# Shaping a nanobody against a cupin domain

Our target is a cupin type-2 domain-containing protein from Burkholderiaceae: MNREAFTESLTKDGFPEAVVVTREANTEMDVHAHPFEAKALILEGEMHIRIGDSEQAYKVGDVFHLPANKPHSERYGPDGVTYLVGRK

Our starting binder is this nanobody: QVQLVESGGGLVQAGGSLRLSCAASGYISSIFAMGWYRQAPGKERELVAGISLRGGSTYYADSVKGRFTISRDNAKNTVYLQMNSLKPEDTAVYYCAAYDLLRPDKDYWGQGTQVTVSS

Backbone model:
Amino acid sequence: MNREAFTESLTKDGFPEAVVVTREANTEMDVHAHPFEAKALILEGEMHIRIGDSEQAYKVGDVFHLPANKPHSERYGPDGVTYLVGRK
Amino acid sequence: QVQLVESGGGLVQAGGSLRLSCAASGYISSIFAMGWYRQAPGKERELVAGISLRGGSTYYADSVKGRFTISRDNAKNTVYLQMNSLKPEDTAVYYCAAYDLLRPDKDYWGQGTQVTVSS
Repeated sequence: MNREAFTESLTKDGFPEAVVVTREANTEMDVHAHPFEAKALILEGEMHIRIGDSEQAYKVGDVFHLPANKPHSERYGPDGVTYLVGRK
Repeated sequence: QVQLVESGGGLVQAGGSLRLSCAASGYISSIFAMGWYRQAPGKERELVAGISLRGGSTYYADSVKGRFTISRDNAKNTVYLQMNSLKPEDTAVYYCAAYDLLRPDKDYWGQGTQVTVSS
């Protein structure tokens, strides 16, 4: 998905203005949850998100969607990751 | 910046109630969500309850649903956690967290307040 189409989808879904986030190479976040929904487009690098027994990789052009309060863990690729995220 | 000050913890008998408060101050105009987390000794920190400041929707962990209620007072910039029917397994340090819409890499945390539930 390109950045313009993604941004339009965020607006249609009622997300406020999205923000760019960068995460360091080869780091991770242990299982956690947060009280907001997140939808993000990968701009550079890659990340892996694990929910329960399922893990999925996200690379440039991929979109991830995390419901509020969903326990998950994250790890970031060898070049880190940069993504554009809406949260509500 | 944003400062979070928690209060209301303490020692209580099982079956009792406590109300935690989290007062937010500073540059709070872009805070869009707040939550209560807890961490028991030897356990990982877990989200207990959360509230959206944009629509008032709330979230609860299954372990506290029906017993705990999160609420807010916009006039005082304060979020509360009403904890009823407390159990020994609710014993933990409770932390308030706030999330800034414009600073996704900067979460704000209080210092924590101890809740101890005796059997």

The site on the target combines strand residues V19, V21, T22, R23, R87 and K88 with loop residues P16, E17, A33 to F36, A68 and N69. We number each chain sequentially, without an antibody numbering scheme.

Every structure here is computed, and every effect comes from comparing predicted interfaces, not from measurement. Each variant is built on the best design so far, which we call the reference. Edits are always in the binder.

## CDR1 and CDR3, around the target's F36 and R87

We begin with Y99M, in CDR3, where the tyrosine rests against the target's P35 and F36. In the prediction, this edit seems unfavorable to binding. The variant has no reliable placement on the target, so we have no new contacts to read. Perhaps a flexible methionine cannot supply the flat face that a ring offers to proline and phenylalanine.

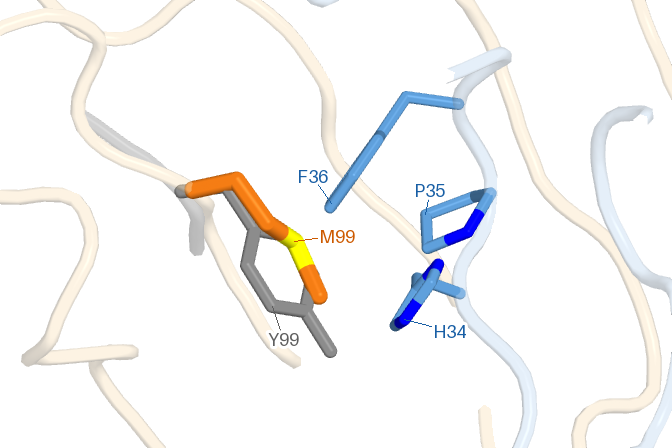
Y99M beside the target's H34, P35 and F36, with the old side chain in gray, the new one in orange and target residues in blue. Each close-up shows one of several predicted models, with close polar atoms joined by dashes; some don't hold up in repeat predictions, and the text doesn't count them.

Now take F32N, Y99F and L101S together. F32, in CDR1, lies against the target's F36, R87 and K88, and Y99 against P35 and F36. L101 touches the target's P16 and makes a backbone hydrogen bond to R87. The resulting complex is predicted to hold less tightly than the reference. N32 bonds to the backbone of R87 and keeps K88, but leaves F36. F99 adds the target's H34, and S101 keeps P16. Binder positions 100 and 101 lose their backbone bonds to R87, while P104 gains one and packs against the target's V85 and R87. The trade looks poor, but we cannot blame any one edit.

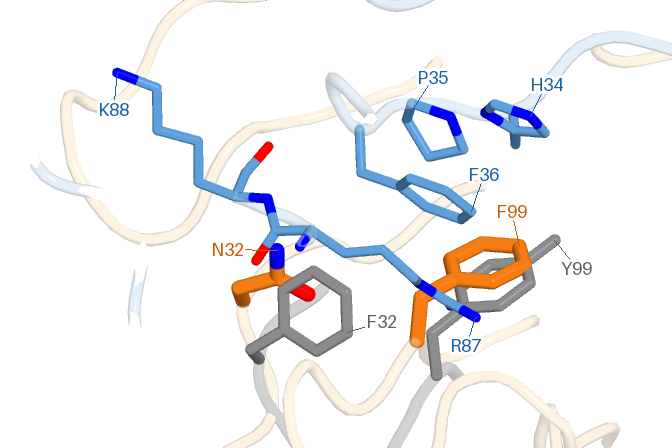
Y99F and F32N with the target's H34, P35, F36, R87 and K88.

F32Y adds just a hydroxyl to the ring that meets the target's F36, R87 and K88. After this edit, the binder is expected to show a large loss in affinity. No dependable pose emerges. One possibility is that the spot has no room for the hydroxyl, or no partner for it.

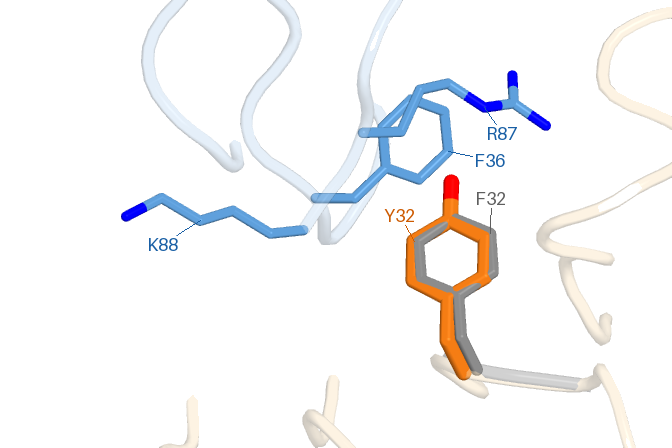
F32Y with the target's F36, R87 and K88.

D100F replaces a CDR3 aspartate whose backbone hydrogen-bonds to the target's R87. The likely effect, as modelled, is weaker binding, and the binder's position becomes uncertain. Phenylalanine has the same backbone groups, so the aspartate side chain may help to shape the loop.

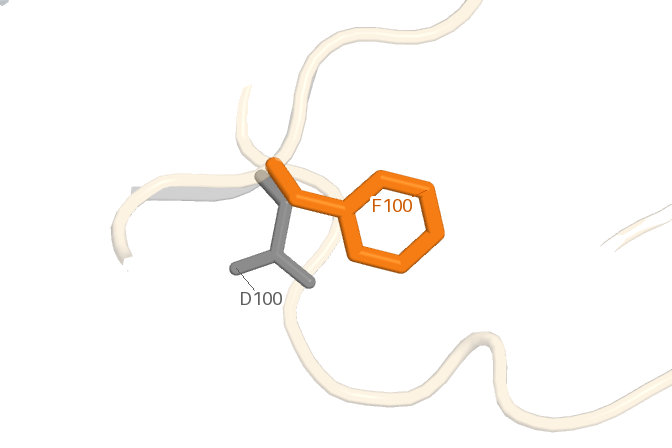
D100F, with no target residue near enough to be drawn.

Next we combine I28T, L101K and D107Q. Neither I28 in CDR1 nor D107 in CDR3 touches the target consistently, whereas L101 contacts its P16 and R87. Together, the edits seem strongly unfavorable to predicted binding, and no convincing complex forms. A lysine near the target's positive R87 is a plausible culprit, though we have not tested it alone.

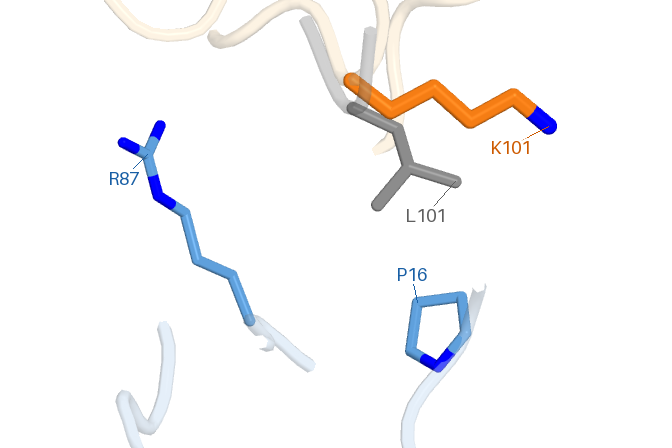
L101K with the target's P16 and R87.

Consider F32L, L102E and P104V. F32 meets the target's F36, R87 and K88, L102 only grazes V19 and R87, and P104 sits on V19 and V21. This complex is computed to be much less tightly bound than the reference, with no trustworthy pose. We have removed an aromatic ring, put a charge near a valine and given up a proline's rigidity, and any of these could matter.

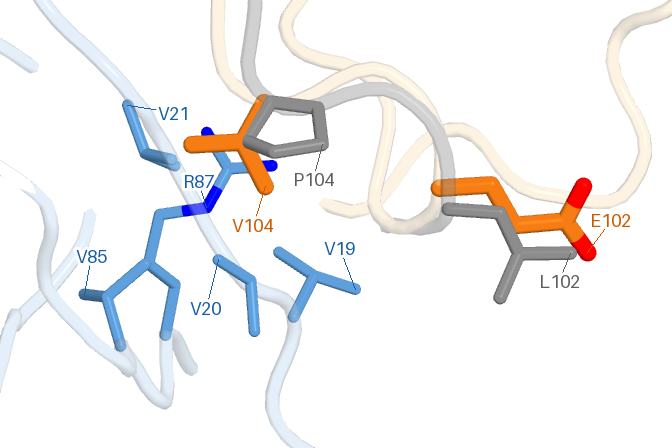
P104V and L102E with the target's V19, V20, V21, V85 and R87.

L102W enlarges the CDR3 leucine that just brushes the target's V19 and R87. With it, the binder is predicted to gain affinity. The tryptophan packs against the target's E17 and V19, although the binder's R54 loses touch with P16. The broad ring probably covers strand surface that leucine hardly reaches. This variant becomes our reference.

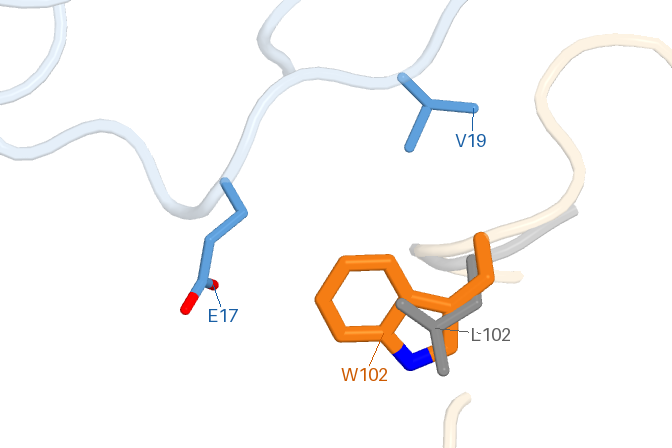
L102W with the target's E17 and V19.

Now we try Y99F without its earlier companions. In the current reference, Y99 touches the target's H34, P35 and F36. The likely effect is stronger predicted binding. F99 keeps P35 and F36 but lets go of H34, and the binder's R54 returns to the target's P16. A ring seems to suit this nonpolar patch, and the hydroxyl may have been a burden. We carry F99 forward, noting that an edit from a losing combination can help in another setting.

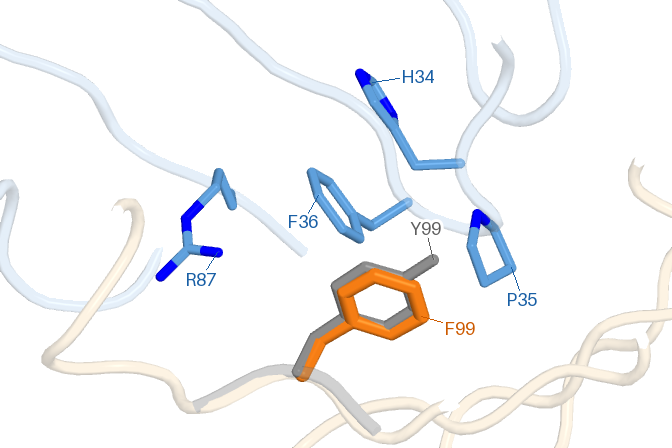
Y99F with the target's H34, P35, F36 and R87.

F32M offers a flexible chain in place of the ring against the target's F36, R87 and K88. In the modelled complex, it seems highly unfavorable to binding. Methionine touches the same residues, so the contacts alone do not explain the loss. The ring's shape, or its attraction to aromatic and positive neighbors, may be what counts.

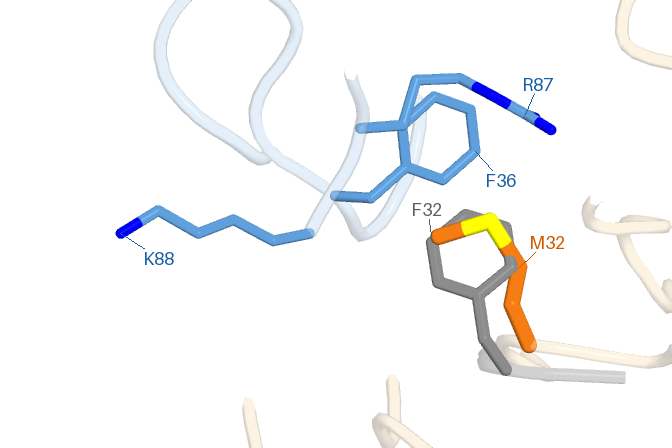
F32M with the target's F36, R87 and K88.

R103S shortens a CDR3 arginine that has only glancing contact with the target's R87. The complex is predicted to be less tight than the reference. Serine makes the same marginal contact, and the binder's A33 now packs against the target's F36. Nothing there accounts for the decline, so the arginine may act indirectly.

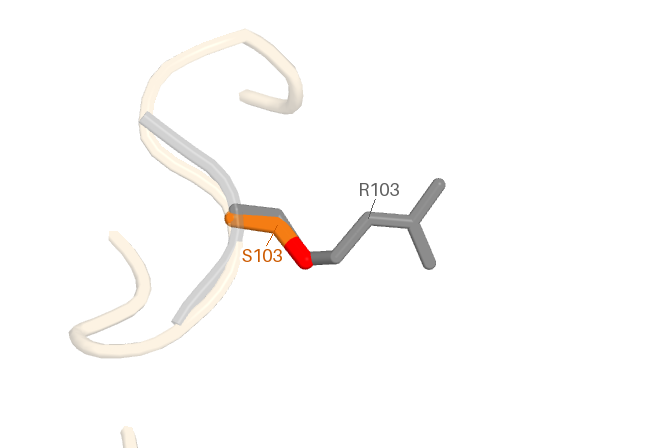
R103S, with no target residue within drawing range.

F99P puts proline where the binder's aromatic ring lies on the target's P35 and F36. After this edit, we expect a steep loss in affinity. P99 retains only F36. The binder's A33 picks up the target's P35, and D105 forms a salt bridge with R23. But framework Y37 loses its hydrogen bond to the backbone of the target's A33, W102 comes off V19, and P104 comes off R87. Proline probably reshapes the loop as well as covering less of the patch.

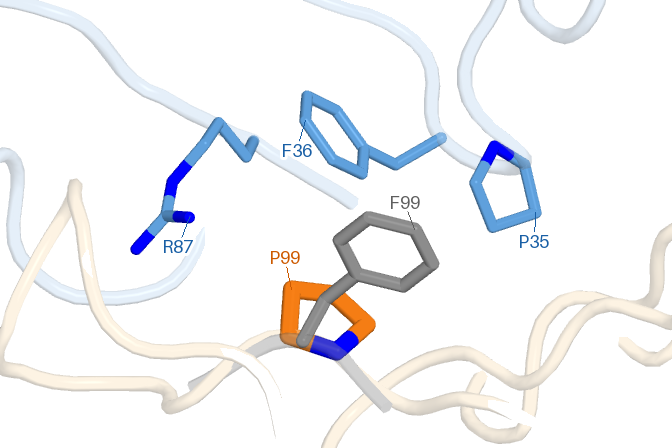
F99P with the target's P35, F36 and R87.

Take F32I, F99D and L101Y together. Both phenylalanines touch the target's F36, with F32 also on R87 and K88 and F99 on P35, while L101 meets P16 and R87. The likely effect, by computation, is far weaker binding, and the binder finds no secure position. Losing both rings and bringing a charge to a nonpolar patch could explain that, but the contributions cannot be separated.

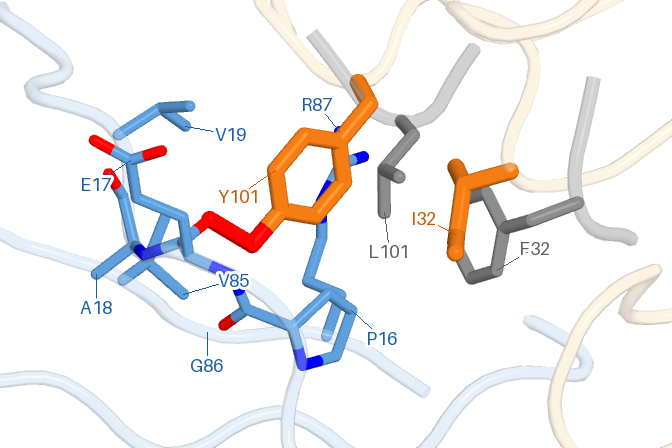
L101Y and F32I with the target's P16 to V19 and V85 to R87.

A33Y enlarges the binder's own A33, in CDR1, which lightly touches the target's P35 and F36. This edit seems very unfavorable to predicted binding. The tyrosine packs against P35, F36 and K88, while the binder's framework L47 loses the target's N69. Extra contacts need not mean a better fit: the bulky ring may wedge the two surfaces apart.

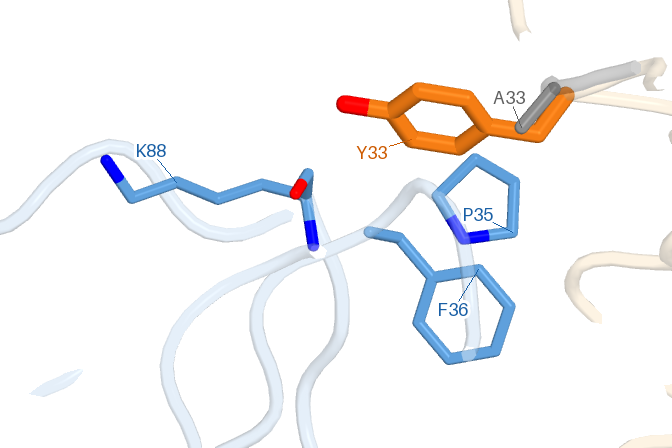
The binder's A33Y with the target's P35, F36 and K88.

Then we have F32L, F99P and D100N. F32 contacts the target's F36, R87 and K88, F99 covers P35 and F36, and D100 bonds through its backbone to R87. The complex is expected to be far less tight than the reference, and its pose is unresolved. F99P already does badly alone, so we learn little about the other two edits.

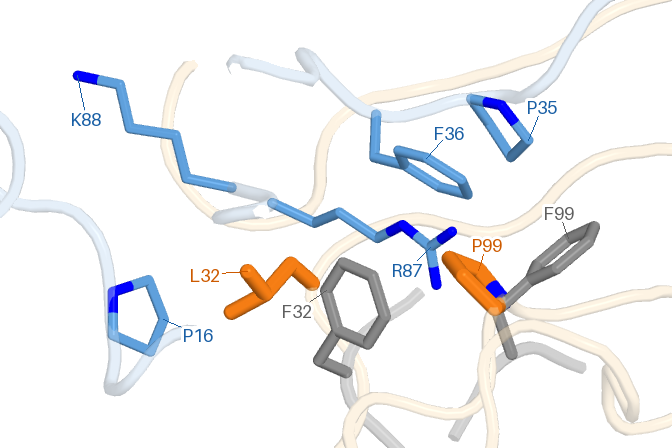
F32L and F99P with the target's P16, P35, F36, R87 and K88.

L101V shortens the leucine that touches the target's P16 and bonds through its backbone to R87. Afterward, the binder shows a predicted loss in affinity. Valine still reaches P16, but the hydrogen bond is gone, as it was in the variant with serine here. Leucine's length and shape may hold the backbone where that bond can form.

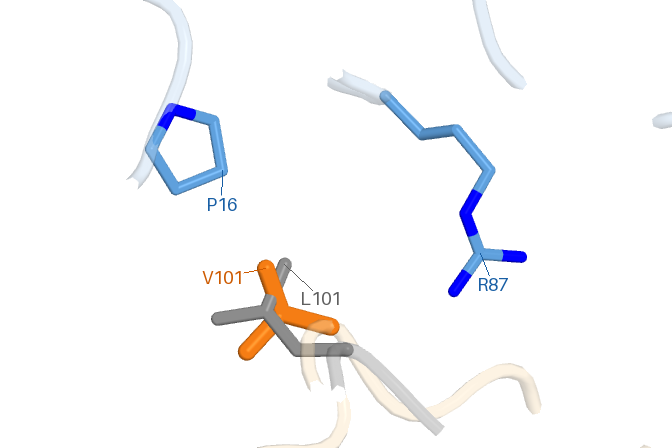
L101V with the target's P16 and R87.

## CDR2 and CDR3, at the target's N69 loop and V19 strand

Now consider Y59E, W102M and D105Q. Y59, in CDR2, rests on the target's N69. In CDR3, W102 covers the target's E17 and V19, and D105 scarcely reaches R23. The likely combined effect is stronger predicted binding. E59 touches both A68 and N69, and its binder neighbor Y60 gains a backbone hydrogen bond to N69. M102 keeps V19 but not E17. Q105 packs against V21 and hydrogen-bonds to the backbone of T22, while P104 loses its contact with R87. New hydrogen bonds in two separate regions may outweigh the lost packing, though no single edit can take the credit. All three enter the reference.

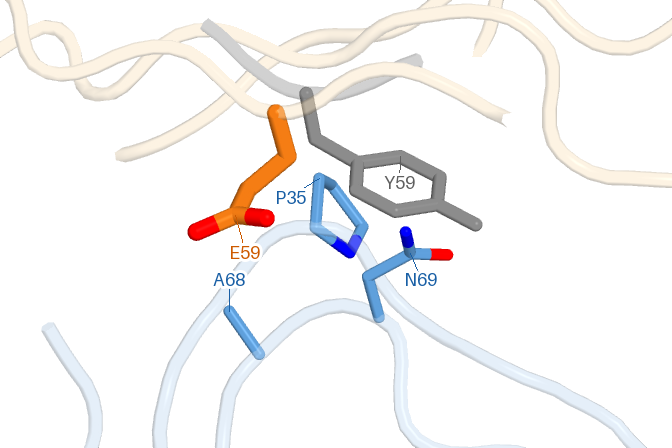
Y59E with the target's P35, A68 and N69.

## CDR2 at the edge of the site

G55S adds a small side chain at a position with no consistent target contact. It seems essentially inconsequential for predicted binding. Serine makes no lasting contact either, which would explain the indifference. We keep the glycine.

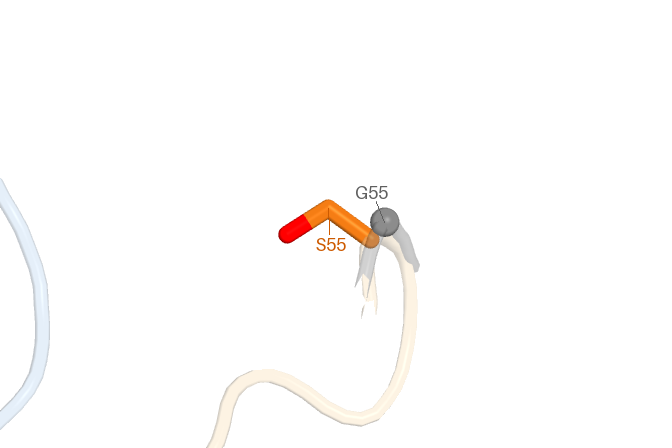
G55S, with no target residue close enough to appear.

S52N changes another CDR2 residue that has no regular contact with the target. This complex is predicted to bind more tightly than the reference. Asparagine just reaches the target's K88, a contact too faint to explain the gain convincingly. We carry N52 forward.

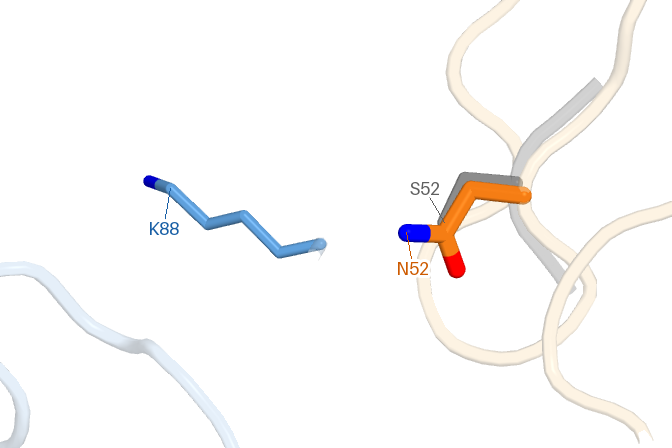
S52N with the target's K88.

## The interface as a whole

That variant is our best overall. Relative to the start, it carries S52N, Y59E, Y99F, L102M and D105Q. Its modelled interface is confident, and its predicted binding is far better than that of the starting design.

Here is its sequence: QVQLVESGGGLVQAGGSLRLSCAASGYISSIFAMGWYRQAPGKERELVAGINLRGGSTEYADSVKGRFTISRDNAKNTVYLQMNSLKPEDTAVYYCAAFDLMRPQKDYWGQGTQVTVSS

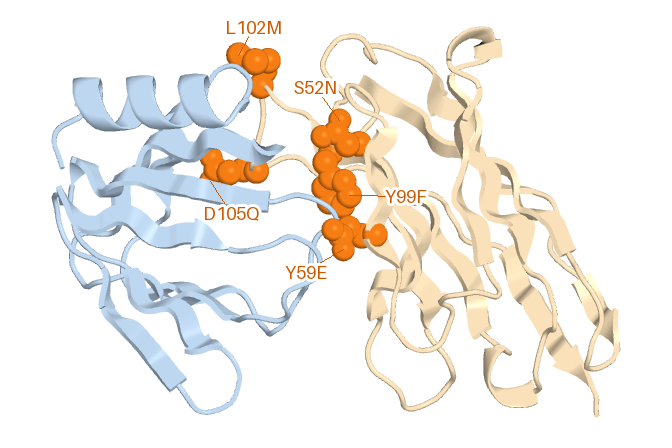
The whole final complex, with the target in pale blue, the binder in pale orange and side chains that differ from the start as orange spheres.

So what does this target want? Around its P35, F36, R87 and K88, the predictions favor phenylalanine at binder positions 32 and 99, with small alanine at 33. They favor keeping D100 and L101, whose backbones bond to the target's R87, and R103, whose role is unclear.

Along the target's V19 to R23 strand, they favor a sizable hydrophobic residue at binder position 102: tryptophan helps alone, and methionine serves in combination. The best design also has P104 on the target's V19, V21 and R87, and Q105 on V21 and R23 with a hydrogen bond to the backbone of T22.

Elsewhere, the binder's Y37 bonds to the backbone of the target's A33, and L47 covers H34, P35 and N69. The binder's E59 and Y60 engage the N69 loop, with glutamate supported only as part of a combination. Asparagine is preferred at 52, while glycine and serine do about equally well at 55.

The predictions argue against giving up either aromatic ring, adding a hydroxyl to those rings, putting bulk at binder position 33 or 100, and shortening L101 or R103. Here, they favor preserving the aromatic center and its neighboring backbone bonds while refining the contacts around it.